# Sequence edits in a minibinder designed against an Abiotrophia acetyltransferase

The target was a GNAT family acetyltransferase from Abiotrophia.

Target sequence: MTITFREITSDNYSQVLNLKITPEQEAAKFVSPVVRSLADAWFYREEGITYPKAIYSDEDLVGFIMYELDPEEQHVFVWRFLIDQAFQGRGYGRQTIEAVVEMAKQQTQMTKVVADYVDGNEPMKKILLGLGFEETGFDQAINEHIMVYQL

Starting binder sequence: NDKEEMEYITVLMLKLLKEFFKENINDEELYEEAKEELKKKIKNMDLEELKEFFQEFLIIIFKFLKR

The predicted pose of the binder on its target:
């Protein structure tokens, strides 16, 4: 199976807005609702570095990712990421982060991939550590571990 | 096109309004009144007016939506 990132368009944005994480994940606030992420992408649109994308496995919509390609910090930053609850536990999360790392390798100016996770989000922690990300800090204000993959 | 972009902005705005009421006010009747007033406010806007309104809406709403 192949993970791809597709544009969010008039044909799919309603489905993207309906993606759901588990009630436990919602209560723990591991990731913002998709509508908030799309609003952020719109709000910061003039900076030109924010990329909200739908995640597909073949033709199935399985998730949402929003990343930044930041030439000043020389990083790819995974800002928001979720896999729909119906598709969790199938390796799609790991494959998505692998796809981000591979995309980042193709960016000649980038030196790292940065991804954070809310303290207690063990599935995300496991994915990042398993792919070779290393913890470089913890942001107490937002309760997130800062993880970096050097390119 | 302009119509698709205006529809997209409108959908985001209405969903964010719903999130705001759910997290901060939790009053269905007041939410429905606010929703109808918002629809009336934006009904005759062109795309550029709607973008300006949405920008200001987001500045306010982001202060009240939790992470």
């Amino acid at each position: 199976m192949t993970i791809t990132f597709r544009e969010i368009t008039s044909d799919n944005y309603s489905q993207v807005l309906n993606l759901k994480i588990t009630p436990e994940q919602e209560a723990a606030k591991f990731v913002s609702p998709v509508v908030r992420s799309l609003a952020d992408a719109w709000f910061y649109r003039e900076e030109g570095i924010t990329y909200p994308k739908a995640i597909y496995s073949d033709e199935d919509l399985v998730g949402f990712i929003m990343y930044e390609l930041d030439p000043e910090e020389q990083h790819v930053f995974v800002w928001r990421f979720l896999i729909d609850q119906a598709f969790q536990g199938r390796g799609y999360g790991r494959q998505t982060i692998e796809a981000v790392v591979e995309m980042a390798k193709q960016q000649t100016q980038m030196t790292k991939v940065v991804a954070d996770y809310v303290d207690g989000n063990e599935p995300m922690k496991k994915i990042l550590l398993g792919l070779g990300f290393e913890e470089t800090g913890f942001d107490q204000a937002i309760n997130e571990h800062i993880m970096v993959y050097q390119l | 096109n302009d119509k698709e972009e205006m529809e997209y902005i409108t959908v985001l705005m209405l969903k964010l309004l719903k999130e705001f009421f759910k997290e901060n006010i939790n009053d269905e009747e007041l939410y429905e009144e606010a929703k109808e007033e918002l629809k009336k406010k934006i009904k005759n806007m062109d795309l550029e007016e709607l973008k300006e309104f949405f920008q200001e809406f987001l500045i306010i709403i982001f202060k009240f939506l939790k992470r």

All structures and binding effects described here are computed predictions, not measurements.

## 1. Phe54 to Leu, Gln55 to Asn, Phe62 to Leu and Leu65 to Ala

Under these four edits, the interface was predicted to become far weaker than that of the starting design. In the binder's third helix, Phe54 had rested on target Trp42, Gln55 on Trp42 and Phe43, and Phe62 on Arg36, Ala39, Asp40 and Phe43. Binder Leu65, in the following loop, had only grazed target Arg36. The variant could not be placed reliably on the target. Shrinking all four side chains probably removed too much packing surface, although no single edit could be blamed.

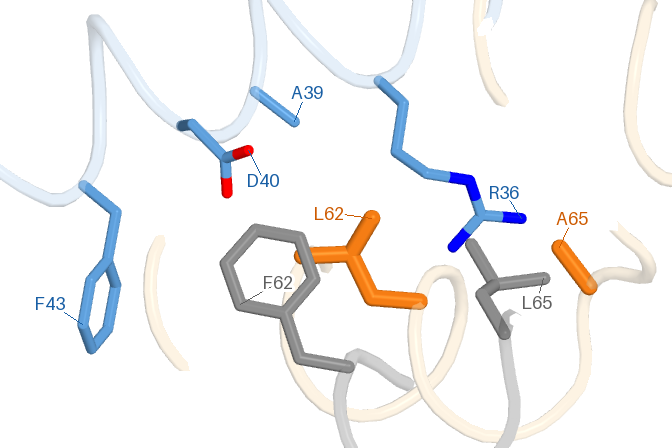
Phe62 to Leu and Leu65 to Ala, with old side chains in gray, new ones in orange, and target Arg36, Ala39, Asp40 and Phe43 in blue. The close-ups each come from a single predicted structure, whose polar contacts are dashed; the text goes by what most predictions agree on, which may be fewer bonds.

## 2. Leu58 to Ile and Ile59 to Val

The binder with these two edits was predicted to be comparable to the starting design, which was retained. Both third-helix positions kept their target partners: Ala39, Trp42 and Phe43 for Ile58, and Phe43 for Val59. Binder Phe62, however, lost contact with target Phe43. Similar aliphatic side chains appeared able to cover this nonpolar patch, without offering any advantage.

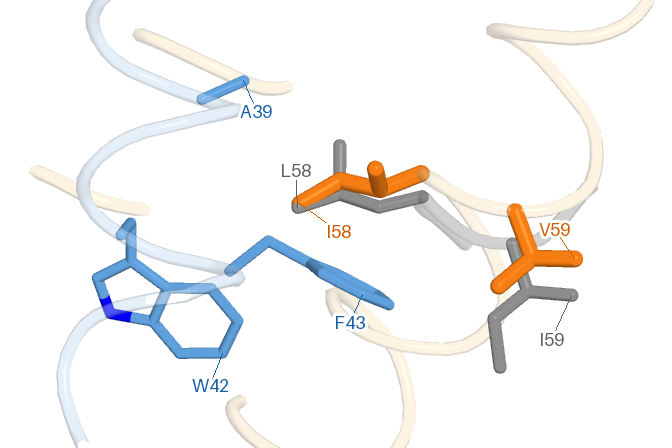
Leu58 to Ile and Ile59 to Val, beside target Ala39, Trp42 and Phe43.

## 3. Val11 to Thr and Lys66 to Pro

The variant carrying this pair was predicted to bind better, and both edits were carried forward. In the binder's first helix, Thr11 lay against target Tyr13, as the similarly shaped valine had. In its terminal loop, Lys66 had brushed target Lys29 and Arg36, whereas Pro66 brushed only Arg36. Removing a positive charge near these basic residues, or stiffening the loop, may have helped, but the two edits were not tested separately.

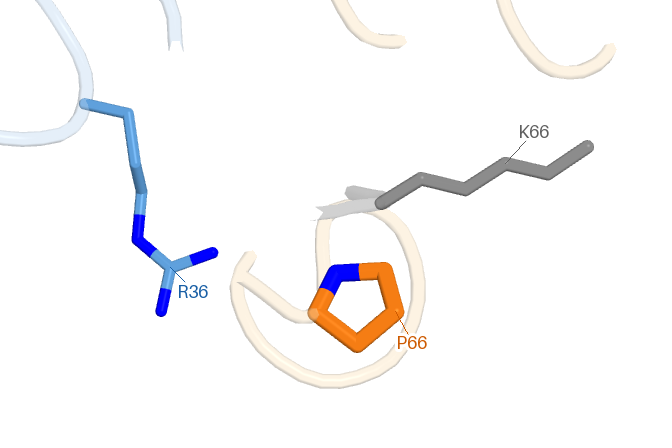
Lys66 to Pro near target Arg36, with the old binder laid onto the new pose.

## 4. Glu5 to Asp, Glu19 to Lys, Phe62 to Leu and Arg67 to Pro

Benchmarked against the best design so far, this variant ranked far lower for predicted binding and was dropped. Binder Glu5 had made no steady contact, Glu19 had leaned on target Pro33, and Arg67 had formed a backbone hydrogen bond with target Arg80. No dependable bound arrangement emerged after editing. As in design 1, leucine replaced the binder ring that spanned target Arg36, Ala39, Asp40 and Phe43, making position 62 a plausible but unproven cause.

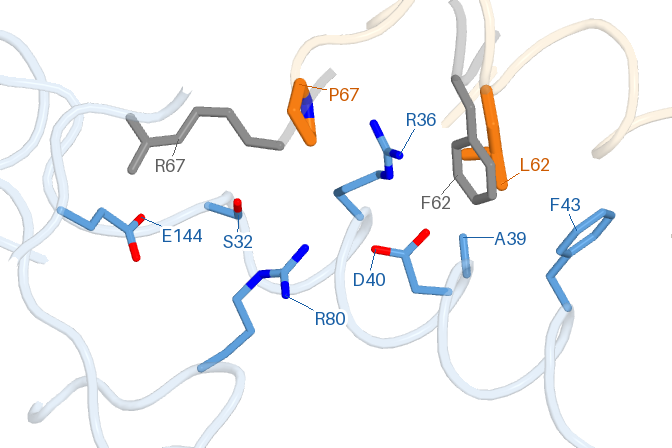
Phe62 to Leu and Arg67 to Pro, with target residues including Arg36, Phe43 and Arg80.

## 5. Lys15 to Tyr, Glu23 to Asp, Gln55 to Ile and Arg67 to Trp

For predicted binding, this combination was about neutral, and it was not kept. Binder Tyr15 preserved the contacts with target Leu17 and Val35 and added packing and a hydrogen bond with Asn18. Binder Trp67 kept the backbone bond with target Arg80 while settling against Ser32 and Pro33. Conversely, the shorter Asp23 lost a salt bridge to target Lys29, and Ile55 reached target Trp42 but no longer Phe43. The gains and losses may have cancelled.

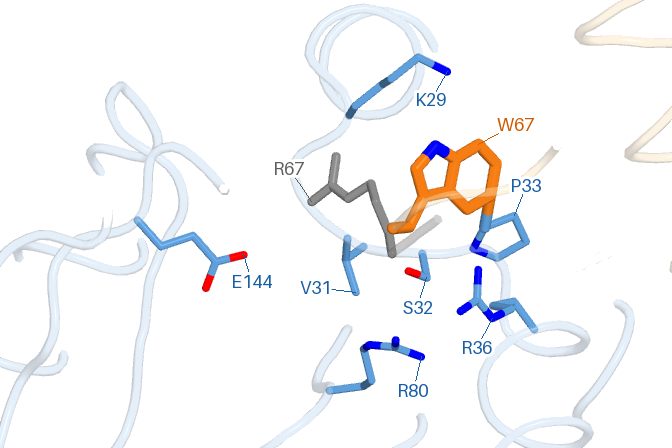
Arg67 to Trp, with target residues including Ser32, Pro33 and Arg80.

## 6. Leu12 to Tyr

Under Leu12 to Tyr, the interface was expected to become much weaker, so design 3 remained the best so far. From the binder's first helix, Leu12 had nestled among target Leu17, Val35 and Leu38. With tyrosine, the model gave no trustworthy placement. This aliphatic cluster probably could not accommodate a larger, rigid ring with a polar tip.

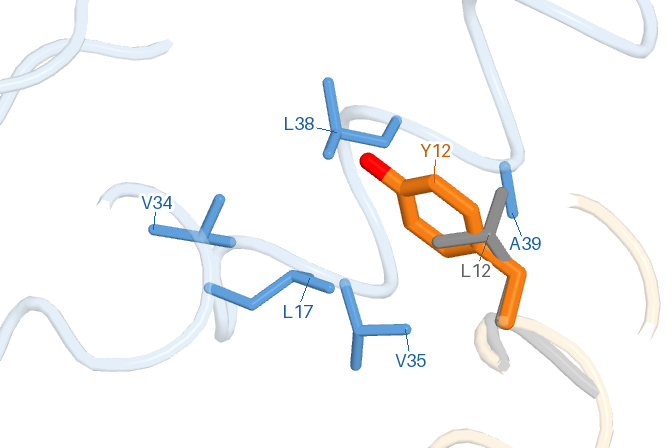
Leu12 to Tyr, overlaid on the earlier pose near target Leu17, Val35 and Leu38.

## 7. Leu16 to Lys, Phe54 to Ser, Leu58 to Phe and Arg67 to Gln

The binder with these edits was a far weaker predicted hit than the best design so far and was discarded. Binder Leu16 had contacted target Val35 and Ala39, Phe54 had met target Trp42, and Leu58 had covered target Ala39, Trp42 and Phe43. Binder Arg67 had made its backbone bond with target Arg80. The new contacts could not be assigned with confidence. Adding charge, removing a ring and adding bulk at separate nonpolar positions could each have disrupted packing.

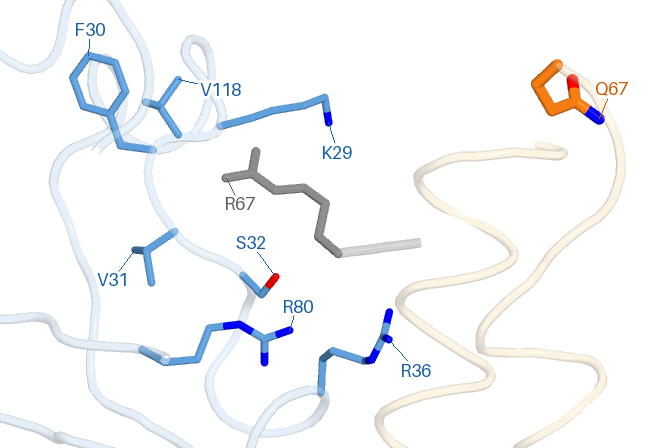
Arg67 to Gln, overlaid on the earlier pose near target Ser32, Arg36 and Arg80.

## 8. Leu16 to Phe

The Leu16 to Phe variant was predicted to bind far worse and was not retained. The first-helix leucine had fitted against target Val35 and Ala39, whereas the variant found no well-defined position on the target. Because phenylalanine is also hydrophobic, its size or shape was the likely problem against these small side chains.

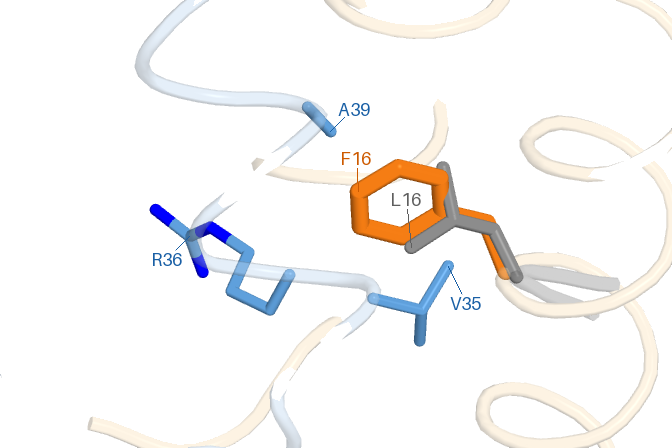
Leu16 to Phe, overlaid on the earlier pose beside target Val35, Arg36 and Ala39.

## 9. Leu12 to Arg and Lys15 to Gln

Compared with the best design so far, this double variant ranked much lower for computed binding and was set aside. Both original binder residues had contacted target Leu17 and Val35, with Leu12 also reaching target Leu38. The edited complex was too uncertain to interpret. Burying a charged arginine in that hydrophobic cluster was probably costly, although a contribution from Gln15 could not be excluded.

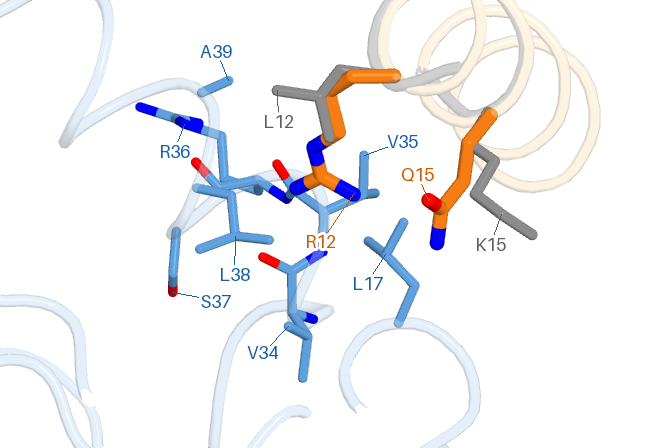
Leu12 to Arg and Lys15 to Gln, overlaid on the earlier pose near target Leu17, Val35 and Leu38.

## 10. Gln55 to Tyr

For binding to the target, Gln55 to Tyr was predicted to be beneficial, and it joined Thr11 and Pro66 in the best design so far. This third-helix position contacted target Trp42 and Phe43 both before and after the edit. With the partners unchanged, the gain probably came from a better match, since tyrosine offers neighboring aromatic rings a broader, less polar surface than glutamine does.

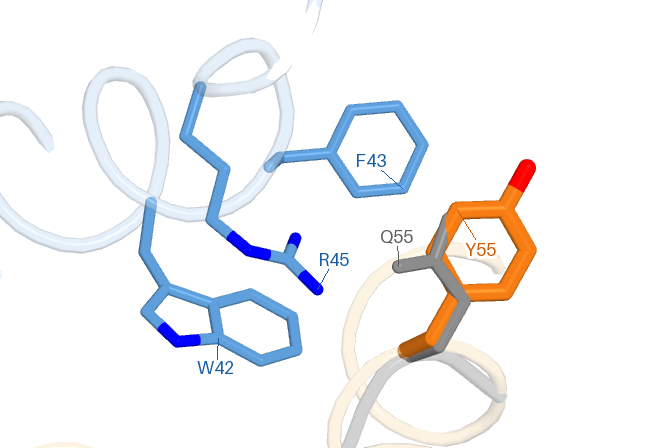
Gln55 to Tyr, beside target Trp42, Phe43 and Arg45.

## 11. Glu7 to Val and Phe54 to Leu

Under these two edits, the modelled interface became far weaker, and neither was kept. Binder Glu7 had only skimmed target Tyr13, and Val7 had no stable partner. Binder Leu54 still met target Trp42, but contacts shifted in the first helix: Ile9 lost target Trp42, and Leu12 exchanged target Leu17 and Val35 for Ala39. The Phe54 ring may therefore have helped to seat both helices, though its effect was not isolated.

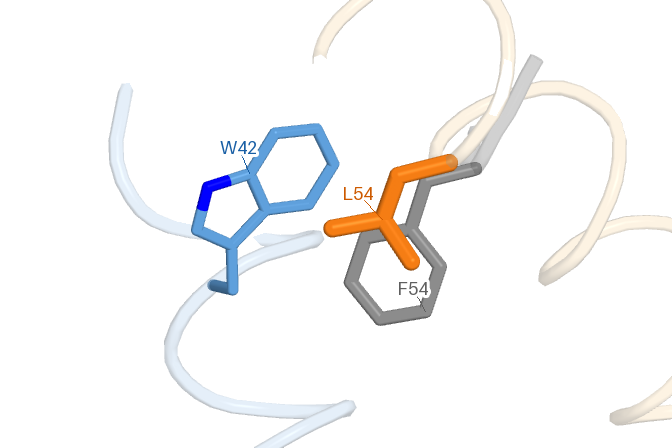
Phe54 to Leu, beside target Trp42.

## 12. Leu58 to Phe and Phe62 to Leu

With these two side chains exchanged, the binder was a much weaker predicted hit than design 10, which stayed in place. Binder Phe58 kept target Ala39 and Phe43 but traded Trp42 for Asp40, while binder Leu62 retained only target Arg36. Binder Tyr55 also lost target Trp42, and Leu65 lost a backbone hydrogen bond with target Arg36. A new contact between binder Pro66 and target Lys29 did not compensate. The ring apparently could not do the same job one helical turn earlier.

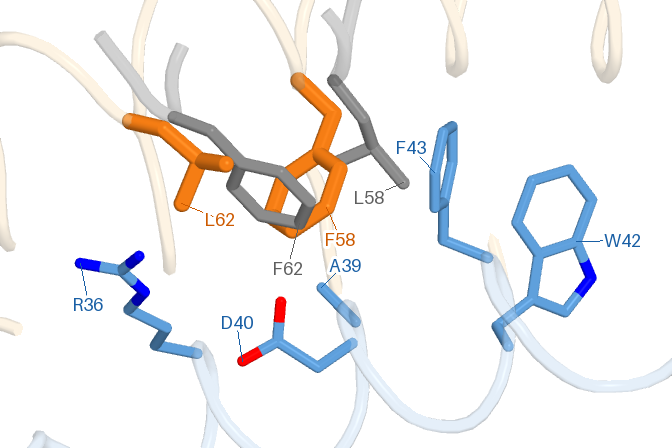
Leu58 to Phe and Phe62 to Leu, with target Arg36, Ala39, Asp40, Trp42 and Phe43.

## 13. Tyr8 to Phe, Asp27 to Ser, Tyr55 to Lys and Arg67 to Pro

This variant was computed to bind far worse and was not carried forward. Binder Phe8 still lay on target Tyr13, and loop position 27 had no steady contact in either form. Binder Lys55 kept target Trp42 but lost Phe43. Binder Arg67 had made backbone hydrogen bonds with target Ser32 and Arg80 and touched Ile142, whereas Pro67 made only glancing contacts. Loss of the ring at position 55 was a likely contributor, given design 10.

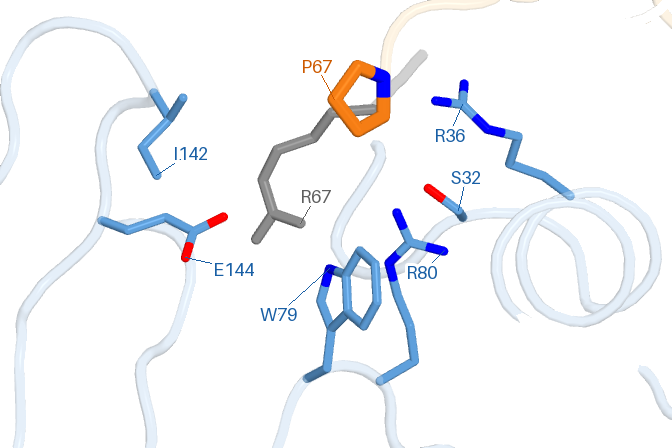
Arg67 to Pro, with target residues including Ser32, Arg80 and Ile142.

## 14. Glu7 to Asp, Met13 to Ala, Lys15 to Gly and Arg67 to Pro

Benchmarked against the best design so far, this variant ranked higher for predicted binding, and all four edits were adopted. Binder position 7 still only grazed target Tyr13, and binder position 13 still lacked a steady partner. Binder Gly15 gave up the lysine's packing against target Leu17 and Val35, leaving a faint contact with Val35. Binder Pro67 kept a backbone hydrogen bond with target Ser32 but lost the interactions with Arg80 and Ile142. These contacts did not explain the improvement.

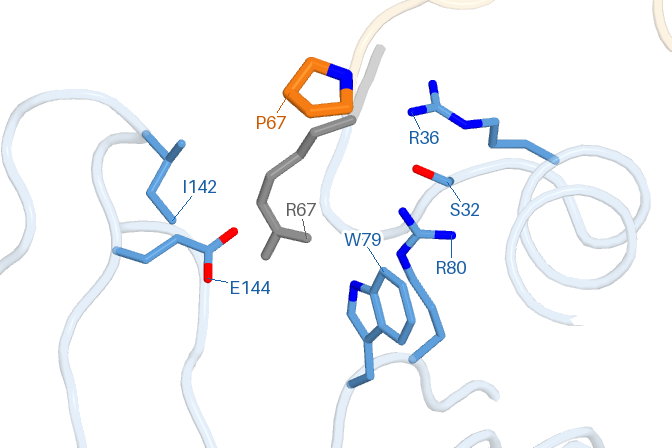
Arg67 to Pro, near target Ser32, Arg36, Arg80 and Ile142.

## 15. Tyr55 to Phe

For predicted binding, Tyr55 to Phe was essentially neutral, and tyrosine was retained. Phenylalanine rested against the same target residues, Trp42 and Phe43. Since removing the hydroxyl made little difference, the benefit seen in design 10 probably came from the aromatic ring.

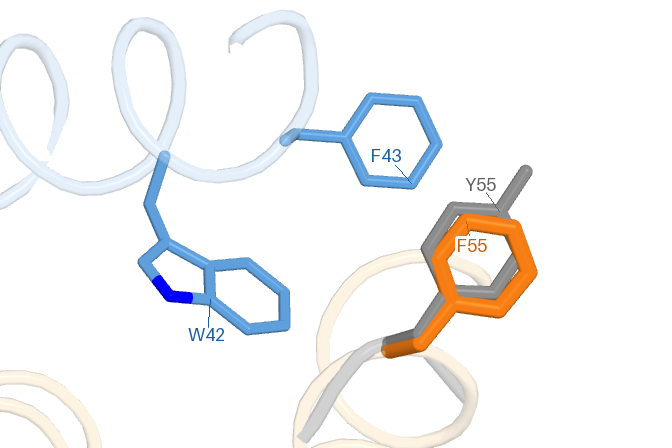
Tyr55 to Phe, beside target Trp42 and Phe43.

## 16. Leu12 to Ser and Tyr55 to Phe

Under this pair of edits, the interface was predicted to become far weaker, and the variant was dropped. Binder Phe55 kept its aromatic partners, but Ser12 replaced the packing against target Leu17, Val35 and Leu38 with a hydrogen bond to target Tyr13. Binder Leu16 also lost target Ala39. New hydrogen bonds linked binder Glu4 and Tyr8 to the target backbone at Ser10 and Leu38, respectively, and binder Glu5 to target Trp42. Because Phe55 alone had been neutral, serine was the likely cause, suggesting that polar contacts could not replace this hydrophobic packing.

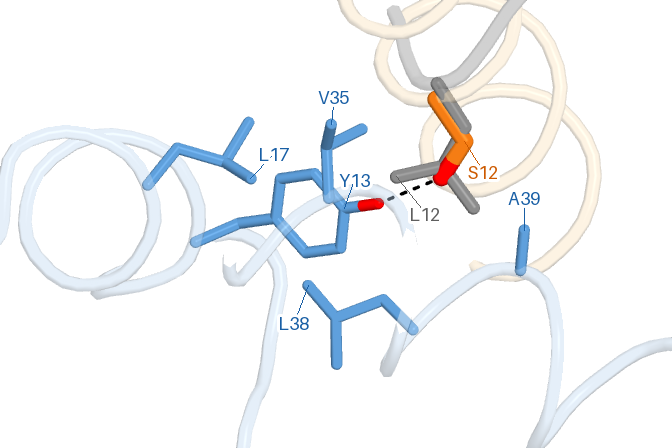
Leu12 to Ser, with target Tyr13, Leu17, Val35, Leu38 and Ala39.

## 17. Leu12 to Phe

The binder with Leu12 to Phe was a far weaker predicted hit than the best design so far and was not kept. Where leucine had fitted among target Leu17, Val35 and Leu38, phenylalanine yielded no credible bound model. The hydroxyl alone was thus unlikely to explain design 6, and the site appeared to favor the size and shape of leucine as well as its hydrophobicity.

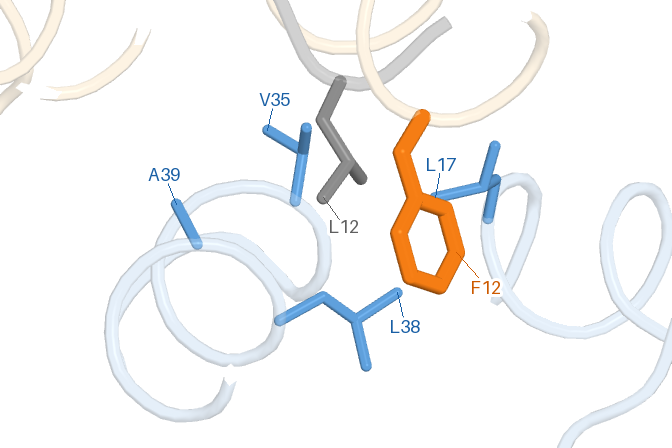
Leu12 to Phe, overlaid on the earlier pose beside target Leu17, Val35, Leu38 and Ala39.

## Final design and target preferences

Design 14 was the best overall, with far better predicted binding than the starting design. It carried Glu7 to Asp, Val11 to Thr, Met13 to Ala, Lys15 to Gly, Gln55 to Tyr, Lys66 to Pro and Arg67 to Pro, and its interface was modelled with confidence.

Final binder sequence: NDKEEMDYITTLALGLLKEFFKENINDEELYEEAKEELKKKIKNMDLEELKEFFYEFLIIIFKFLPP

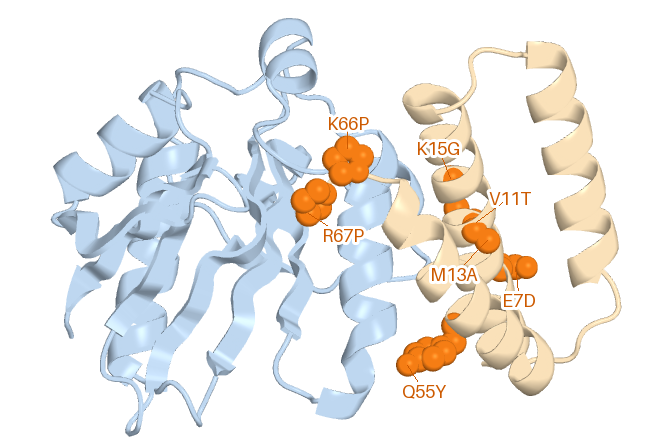
The final complex, with the target in pale blue, the binder in pale orange, and side chains that differ from the start as orange spheres.

The predictions favored a closely fitted nonpolar core formed by the binder's first and third helices. In the first, they favored leucine at position 12, against target Leu17, Val35 and Leu38, and at position 16, against target Val35, Arg36 and Ala39. In the third, they favored an aromatic ring at position 55, against target Trp42 and Phe43. Evidence from combined edits also supported keeping Phe54 on target Trp42, aliphatic residues at 58 and 59, and Phe62 across target Arg36, Ala39, Asp40 and Phe43.

Around this core, binder Tyr8 and Thr11 covered target Tyr13, and binder Lys22 and Glu23 formed salt bridges with target Glu26 and Lys29, respectively. Binder positions 15 and 67 tolerated very different side chains. The predictions argued against aromatic, charged or small polar residues at binder position 12, a bulky ring at 16, and smaller replacements for the rings at 54 and 62.